# Redesigning a nanobody against a bacterial CENP-V/GFA domain-containing protein

The target, a bacterial CENP-V/GFA domain-containing protein: MKTETGSCHCGAVKFEVDLEDGYQNVRRCNCSLCSRKGAIMAGVPLDRLRVTKGEDKLSLYQWNTRIAKHYFCSVCGIYTHHQRRSVPTEYGFNVACIHGVDLAAIGPVGASNGASQSLAPADPVPEQ

The starting nanobody, numbered sequentially along its chain: QVQLVESGGGLVQAGGSLRLSCGASGTDFRIYSMGWYRQASGKQRELVASIASGGITGYADSVKGRFTISRDNAKNTVYLQMNSLKPEDTAVYYCKASIYQNDKRSRYWGQGTQVTVSS

A model of the two together, with the target as the first chain:
């Protein structure tokens, strides 16, 4: 198991993730929120991600069923992690926040496997 | 069913290089996180290198800068390029495929390939 560290852009929010078998569930989600944020996400169990600085600087966004919990830095707007709706015992985290990840070296990742398999309609946008 | 077959092990002198290969079959290789682990005699199996879908890599500190993991999804193959080999790299090297979805983790191991580094 290896612990990686990550942060938002401004440094107000910092977190750690424990990776047992390296990065897992690396994906882009095609729901209406995820398509706009554009983040490449990886997944871990809830007890494998810890906010180590700036928990009070995290903003929570919820919509539709309000089961999924989306977190971003209130200072710089960077999306850091979320608690999943379909698997509420998991966090997803933005791999771009992890120190040392070479984003230019990331090739194609699985896109929206859950959405295409479920055939669920896109969630409505909560604002205009 | 995922099946993993390692190859490329052998005897090499210290300072030499070796390239391990792991062929995967029986599933869509692209969705799995792949890794190389090693187990020296009398020791616990340890992670050496990992590569996720999309190519995000991780390395044990003891091999950083010397070993490189890569994957070729078209050939369903993962590679470990091992440079500047040391006697302490002597071990059985295992390929691992893993996936974590919906609170379930599935793991598959190859049978291993021996790497021996002589002084």
């Amino acid at each position: 198991m290896k612990t990686e560290t990550g942060s938002c852009h401004c440094g107000a929010v910092k977190f750690e993730v424990d990776l047992e078998d390296g990065y897992q569930n690396v994906r882009r989600c095609n729901c209406s929120l995820c398509s706009r944020k554009g983040a490449i996400m990886a997944g871990v169990p809830l007890d494998r991600l810890r906010v180590t600085k700036g928990e009070d600087k995290l903003s929570l966004y919820q919509w539709n069923t309000r089961i999924a919990k989306h977190y971003f830095c209130s200072v710089c707007g960077i999306y850091t992690h979320h608690q999943r709706r379909s698997v509420p015992t998991e966090y997803g985290f933005n791999v771009a926040c992890i120190h040392g990840v070479d984003l230019a070296a990331i090739g194609p990742v699985g896109a929206s496997n859950g959405a295409s398999q479920s055939l669920a309609p896109a969630d409505p946008v909560p604002e205009q | 069913q995922v099946q993993l077959v390692e190859s490329g092990g052998g005897l090499v002198q210290a300072g030499g290089s070796l390239r391990l290969s792991c062929g995967a079959s029986g599933t869509d290789f692209r969705i799995y996180s792949m890794g190389w682990y090693r187990q020296a005699s009398g020791k616990q199996r340890e992670l050496v290198a990992s590569i996720a879908s999309g190519g995000i890599t991780g390395y044990a500190d003891s091999v950083k800068g010397r070993f490189t993991i890569s994957r070729d999804n078209a050939k369903n193959t993962v590679y470990l390029q091992m440079n500047s080999l040391k006697p302490e790299d002597t071990a059985v090297y295992y390929c691992k495929a893993s996936i974590y979805q919906n609170d379930k983790r599935s793991r598959y191991w190859g049978q291993g390939t021996q790497v021996t580094v002589s002084s």

All structures and binding outcomes here are computed predictions, not laboratory measurements.

Design 1 made A52T, G54T, S98L and R105Y in the starting nanobody. In CDR2, Ala52 had rested against target Tyr23, and Gly54 had shared a backbone hydrogen bond with target Gly107. In CDR3, Ser98 had touched target Asp21 and hydrogen-bonded to Gln24, while Arg105 had formed salt bridges with target Glu20 and Asp21. The result was a large predicted loss. No reliable binding pose emerged, though enlarging several small interface residues may have caused crowding.

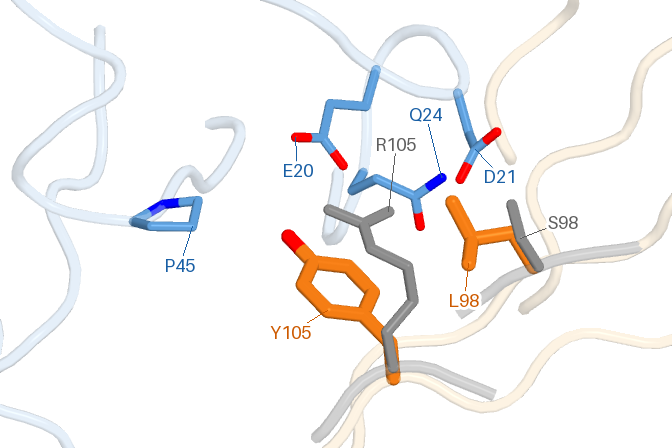
R105Y and S98L laid onto the earlier pose near Glu20, Asp21 and Gln24, with old side chains gray, new ones orange and target residues blue. The close-ups each come from a single predicted structure, whose polar contacts are dashed; only those that persist from model to model count as bonds in the text.

Design 2, also from the start, combined G54D, I56V, N102R and D103G. Gly54 had bonded to target Gly107, and Ile56 had nestled among target Tyr23, Val26, Val95 and Ile106. Asn102 had brushed target Val87 and Glu90, and Asp103 had hydrogen-bonded to target Thr89. It ranked far lower and could not be placed with confidence. A smaller side chain at 56 and a charge at 54 might both suit that greasy patch poorly, but neither was isolated.

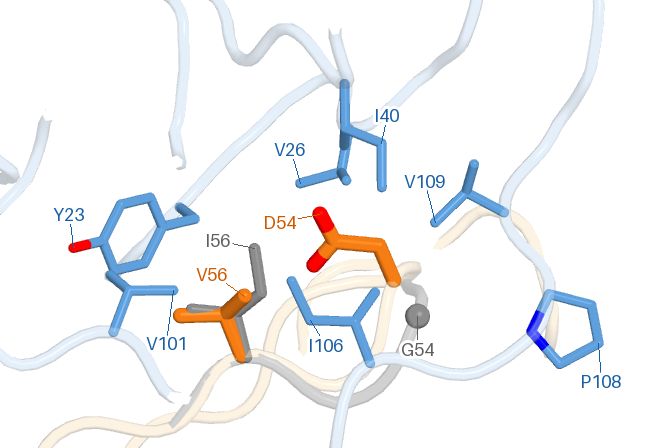
I56V and G54D laid onto the earlier pose near target Tyr23, Val26 and Ile106.

Design 3 paired S53D with D103I. Ser53 had grazed target Val26 and Val109, and Asp103 had bonded to target Thr89 while sitting near the like charge of Glu90. The ranking was essentially unchanged, so the starting nanobody stayed. Asp53 met target Val109 and bonded to the Gly110 backbone, Ile103 only skimmed Thr89, and binder Tyr100 lost its backbone bond to target Gln24. These changes may have cancelled out.

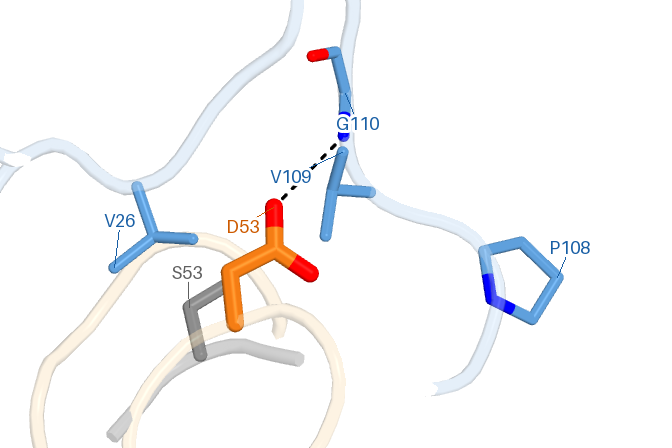
S53D beside target Val26, Val109 and Gly110.

Design 4 made S33T in CDR1, where serine had hydrogen-bonded to the backbone of target Asp21 and Tyr23. It brought a predicted gain and became the best design so far. Thr33 kept only the Tyr23 bond, and binder Tyr100 gained a bond to target Glu90. Threonine's extra methyl group may have steadied the hydroxyl against this target loop.

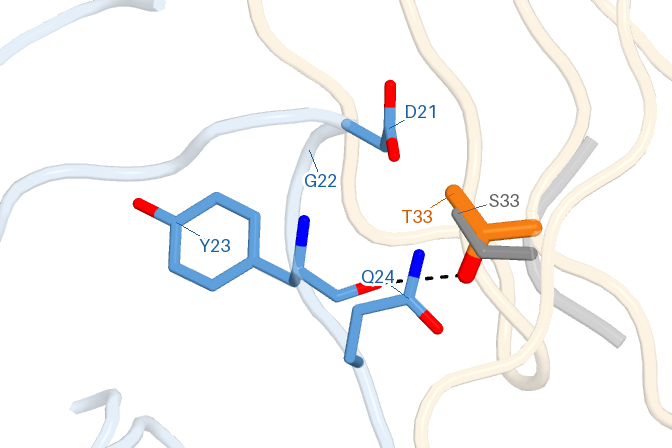
S33T beside target Asp21, Gly22 and Tyr23.

Design 5 introduced T33R and A52L. Both old residues had met target Tyr23, Thr33 through a hydrogen bond and Ala52 through packing. The predicted loss was large, with no dependable pose. Both replacements were much bulkier, suggesting limited room around Tyr23, although either could have been responsible.

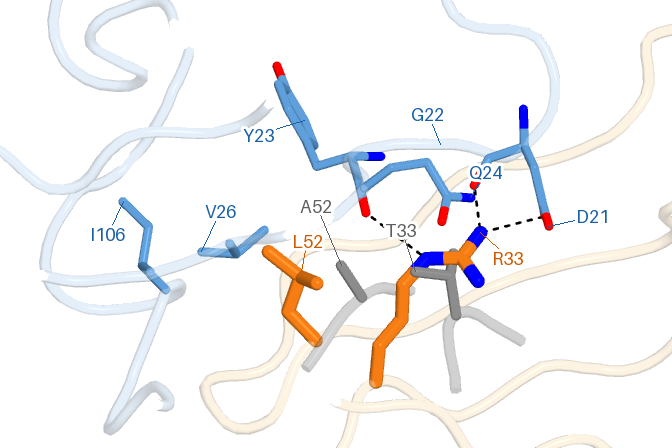
T33R and A52L near target Asp21, Tyr23 and Val26.

Design 6 made I99V and R107Y in CDR3. Ile99 had lightly touched target Gln24, and Arg107 had formed salt bridges with target Glu20 and Asp21. It ranked level with design 4, which was retained. Val99 kept the light touch, while Tyr107 found no lasting partner. Arg107 thus appeared dispensable, perhaps because binder Lys96 and Arg105 already offered positive charge to this acidic pair.

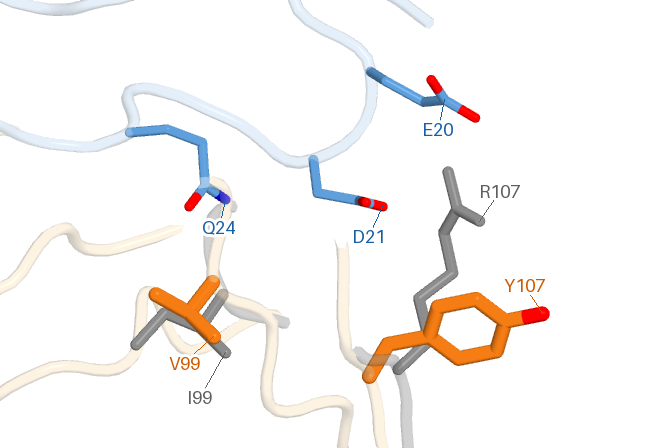
R107Y and I99V near target Glu20, Asp21 and Gln24.

Design 7 combined S50T and I56L in CDR2. Ser50 had only grazed target Asp21 and Gly22, while Ile56 had occupied the hydrophobic patch of target Tyr23, Val26, Val95 and Ile106. The pair ranked higher, and both were carried forward. Thr50 settled against Gly22, Leu56 exchanged Val26 for target Val101, and binder Asp103 no longer sat close to target Glu90. A snugger nonpolar fit was the likely reason, though the credit could not be divided.

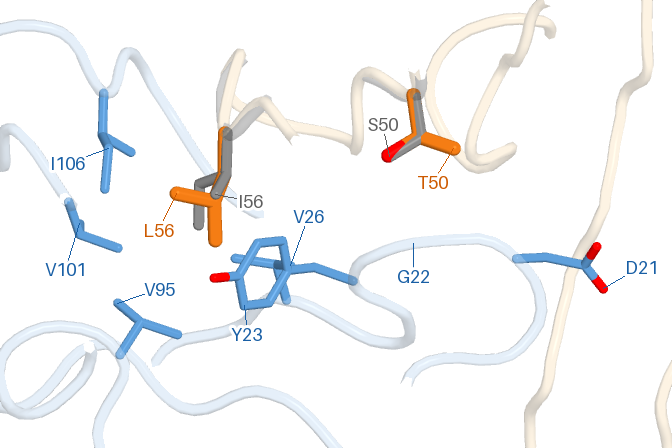
I56L and S50T near target Gly22, Tyr23, Val95, Val101 and Ile106.

Design 8 made N102D and R105Y. Asn102 had brushed target Val87 and Glu90, and Arg105 had formed salt bridges with target Glu20 and Asp21. There was no clear predicted change, and design 7 remained the best design so far. Asp102 skimmed only Val87. Tyr105 lay against both acidic residues and hydrogen-bonded to Asp21, which binder Thr50 now also touched. These contacts may have compensated for the missing charge.

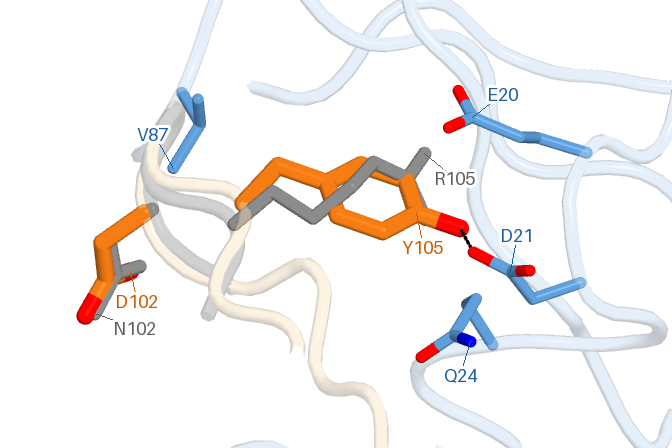
R105Y and N102D with target Glu20, Asp21 and Val87.

Design 9 paired T50S with G54F. Thr50 had rested on target Gly22, and Gly54 had made its backbone bond with target Gly107. A predicted loss followed. Phe54 preserved that bond and reached target Val109, and binder Leu56 touched target Val26, but Ser50 made only glancing contacts. Looser packing at 50, or a side chain where glycine's flexibility was useful, could have outweighed the additions.

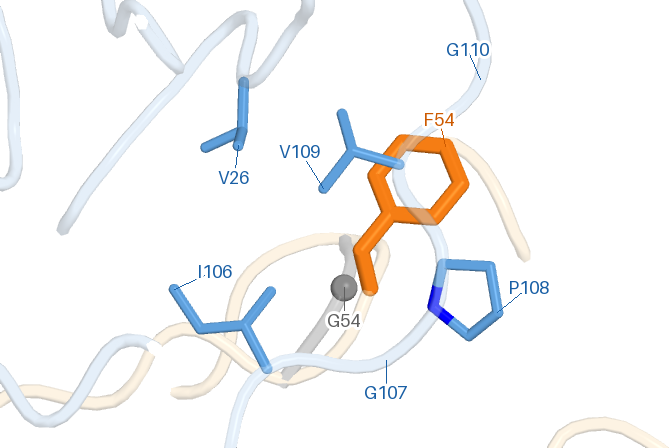
G54F near target Val26, Gly107 and Val109.

Design 10 carried G54Q, T57S, Y59T and Y100K. Gly54 had bonded to target Gly107, while Thr57 and Tyr59 had grazed target Tyr23 and Lys2, respectively. Tyr100 had made a backbone hydrogen bond with target Gln24 and lain against Gln24, Val44, Pro45 and Glu90. This design ranked lower than design 7. Gln54 kept its backbone bond, added one to Val26 and touched Val109, while positions 57 and 59 stayed peripheral. Lys100 exchanged the ring's packing for a salt bridge with Glu90. Binder Ala52 lost target Tyr23 and Asp103 lost target Thr89, so the new polar contacts may have cost more than they returned.

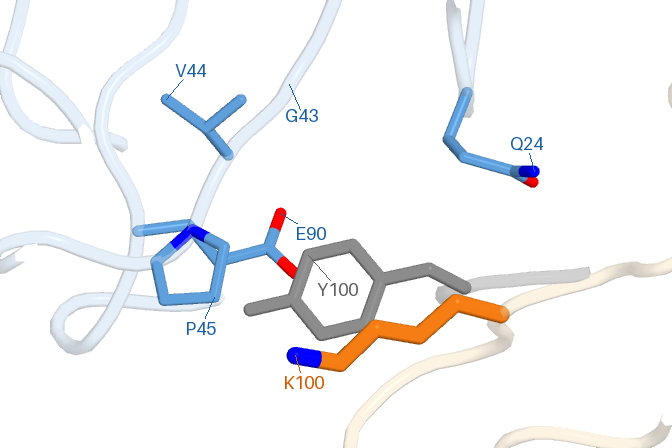
Y100K near target Gln24, Pro45 and Glu90.

Design 11 made Y59F, S98G, Y100M and D103N. Tyr59 had skimmed target Lys2, Ser98 had touched target Asp21 and bonded to Gln24, Tyr100 had spanned target Gln24, Val44, Pro45 and Glu90, and Asp103 had bonded to target Thr89. Together they gave a predicted loss. Phe59 gained a backbone bond with Lys2 and Asn103 still held Thr89. Gly98, however, scarcely reached Gln24, and Met100 touched Pro45 with its backbone bond shifted to target Asn25. A weakened hold on Gln24 was a plausible cause.

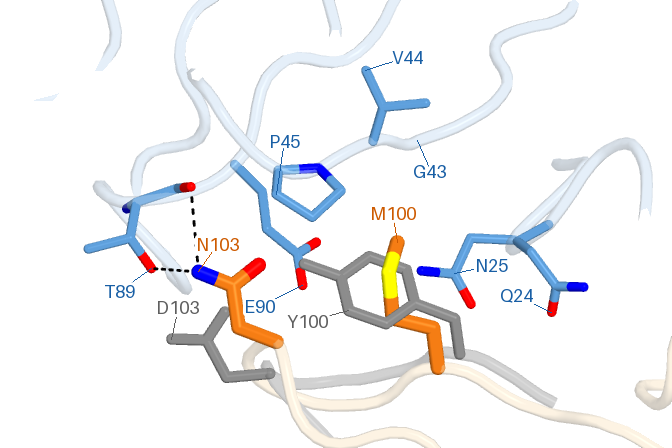
Y100M and D103N near target Asn25, Pro45 and Thr89.

Design 12 made Y100H alone, replacing the ring that had lain against target Gln24, Val44, Pro45 and Glu90. It ranked about the same as design 7 and was not kept. His100 retained the Gln24 contacts, including the backbone bond, and turned to hydrogen-bond with target Asp21. Binder Asn102 gained contact with target Val87 and a backbone bond with Glu90. The smaller, more polar ring apparently traded one set of partners for a comparable one.

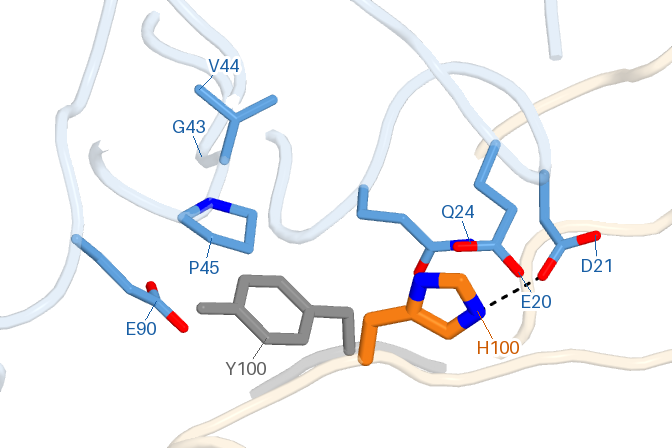
Y100H near target Asp21, Gln24, Pro45 and Glu90.

Design 13 combined T33S, T50S, L56I and R105Y. Thr33 had bonded to the target Tyr23 backbone, Thr50 had rested on target Gly22, Leu56 had filled the hydrophobic patch, and Arg105 had paired with target Glu20 and Asp21. It ranked far lower than design 7. Ser33 bonded to Asp21 instead, Ser50 loosened, Ile56 exchanged target Val101 for Val26, and Tyr105 lay against Asp21 and Gln24. Binder Tyr100 lost target Val44, and Asp103 lost target Thr89. Since R105Y had been tolerated in design 8, undoing the earlier gains probably explained much of the drop.

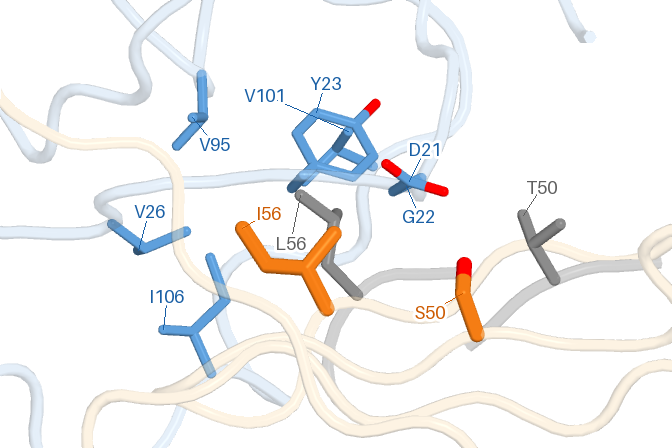
L56I and T50S near target Gly22, Tyr23, Val26 and Val101.

Design 14 made S53T, G58T, Y100H and R105K. Ser53 had grazed target Val26 and Val109, and Gly58 had lacked a consistent partner. Tyr100 had stretched from target Gln24 to Glu90, and Arg105 had paired with target Glu20 and Asp21. This was a predicted gain, and it became the best design so far. Thr53 remained peripheral, while Thr58 reached target Tyr23. His100 touched Glu20, Asp21 and Gln24 and bonded to the latter two, and Lys105 kept the Glu20 salt bridge. Binder Asn102 met target Val87, though Asp103 again neared target Glu90. With Y100H neutral alone, added packing around Tyr23 was a plausible but unisolated contributor.

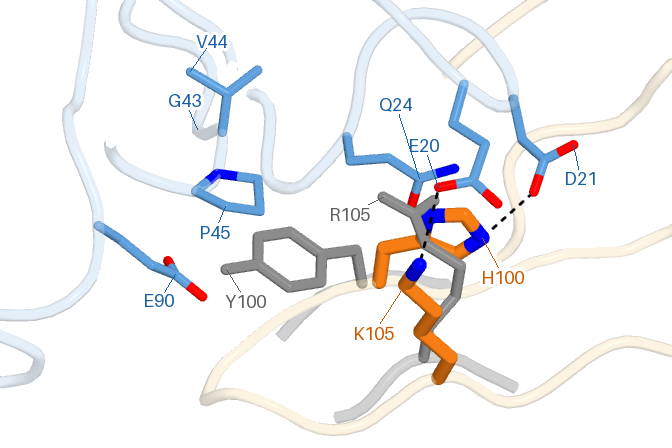
Y100H and R105K near target Glu20, Asp21 and Gln24.

Design 15 paired T33S with L56F. Thr33 had bonded to the target Tyr23 backbone, and Leu56 had touched target Tyr23, Val26, Val95, Val101 and Ile106. A large predicted loss resulted. Ser33 bonded to both Asp21 and Tyr23, and Phe56 kept leucine's partners while adding target Ile40, so the contacts did not explain the drop. Design 4 suggested that losing Thr33 contributed, and the rigid ring may also have fitted poorly.

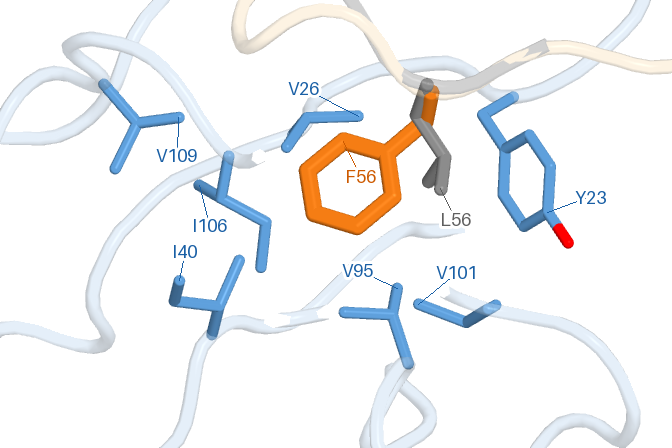
L56F among target Tyr23, Val26, Ile40, Val95, Val101 and Ile106.

Design 16 made G54I alone, at the glycine whose backbone had bonded to target Gly107. It ranked lower than design 14. Ile54 reached target Val26, Ile40 and Ile106, but the backbone bond disappeared. Phenylalanine and glutamine had kept that bond in designs that also ranked lower, so glycine's small size or backbone freedom may have mattered beyond the bond itself.

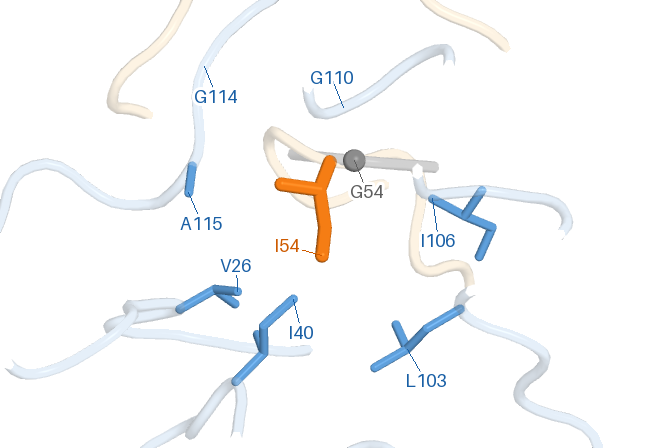
G54I near target Val26, Ile40 and Ile106.

Design 17 combined T53R and N102P. Thr53 had brushed target Val26 and Val109, while Asn102 had touched target Val87 and made a backbone bond with Glu90. The prediction hardly moved, leaving design 14 in place. Arg53 lay against Val109, and Pro102, lacking a backbone NH, touched Val87 and Glu90 without the bond. Binder Asp103 lost both its Thr89 bond and its unfavorable closeness to Glu90, and Lys105 lost target Glu20. New packing and relieved repulsion may have balanced the lost bonds.

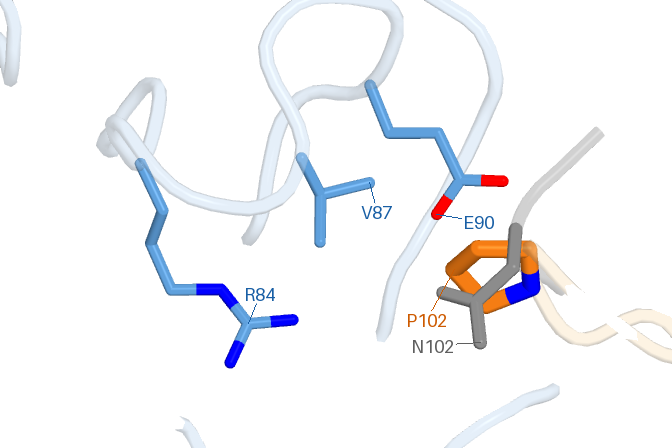
N102P near target Arg84, Val87 and Glu90.

Design 18 made T50Y, G54W, T58M and R107V. Thr50 had rested on target Gly22, Gly54 had bonded to target Gly107, Thr58 had touched target Tyr23, and Arg107 had paired with target Glu20 and Asp21. The design ranked far lower, and no credible pose was found. Because Arg107 had been replaceable in design 6, crowding from the larger CDR2 side chains seemed the likelier cause.

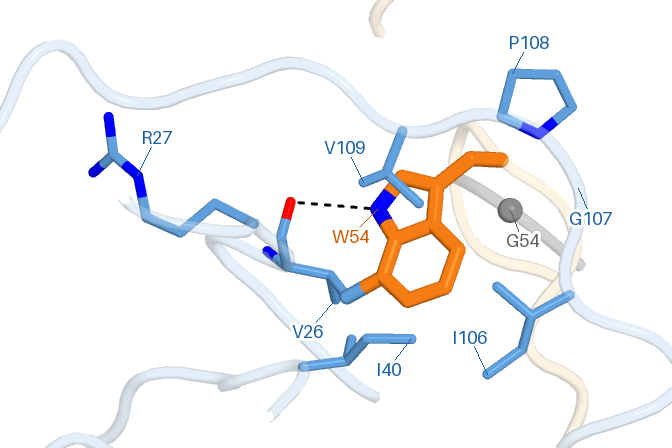
G54W near target Val26, Ile106, Gly107 and Val109.

Design 14 was the best overall, carrying S33T, S50T, S53T, I56L, G58T, Y100H and R105K. It ranked far higher than the start, and its interface was predicted with moderate confidence.

Its sequence: QVQLVESGGGLVQAGGSLRLSCGASGTDFRIYTMGWYRQASGKQRELVATIATGGLTTYADSVKGRFTISRDNAKNTVYLQMNSLKPEDTAVYYCKASIHQNDKKSRYWGQGTQVTVSS

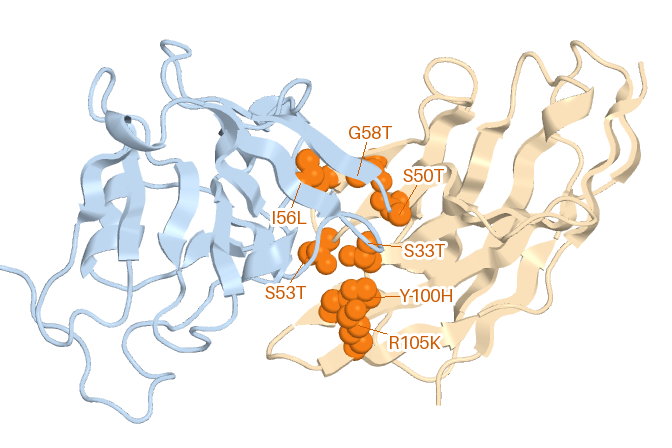
The final complex, with the target pale blue, the binder pale orange and side chains that differ from the start as orange spheres.

The predictions favored a close fit around target Gly22 and Tyr23, made from modest side chains: threonine at binder position 33, which had the clearest support, threonine at 50 and 58, and alanine at 52. They favored leucine at 56 for the patch of target Tyr23, Val26, Val95, Val101 and Ile106, and glycine at 54 against the target Gly107 backbone.

Around target Glu20, Asp21 and Gln24, the favored binder offered hydrogen bonds and positive charge. Binder Tyr37 and Lys96 held Asp21, though neither was varied, while Ser98 and a histidine or tyrosine at 100 held Gln24. The charges at 105 and 107 each appeared replaceable, and positions 53, 102 and 103 tolerated quite different side chains.

The predictions argued against replacing Gly54, returning to serine at 33, or loading positions 33, 50, 52 and 56 with bulk, although the evidence on bulk came from combined replacements. Additional contacts alone did not reliably bring a predicted gain.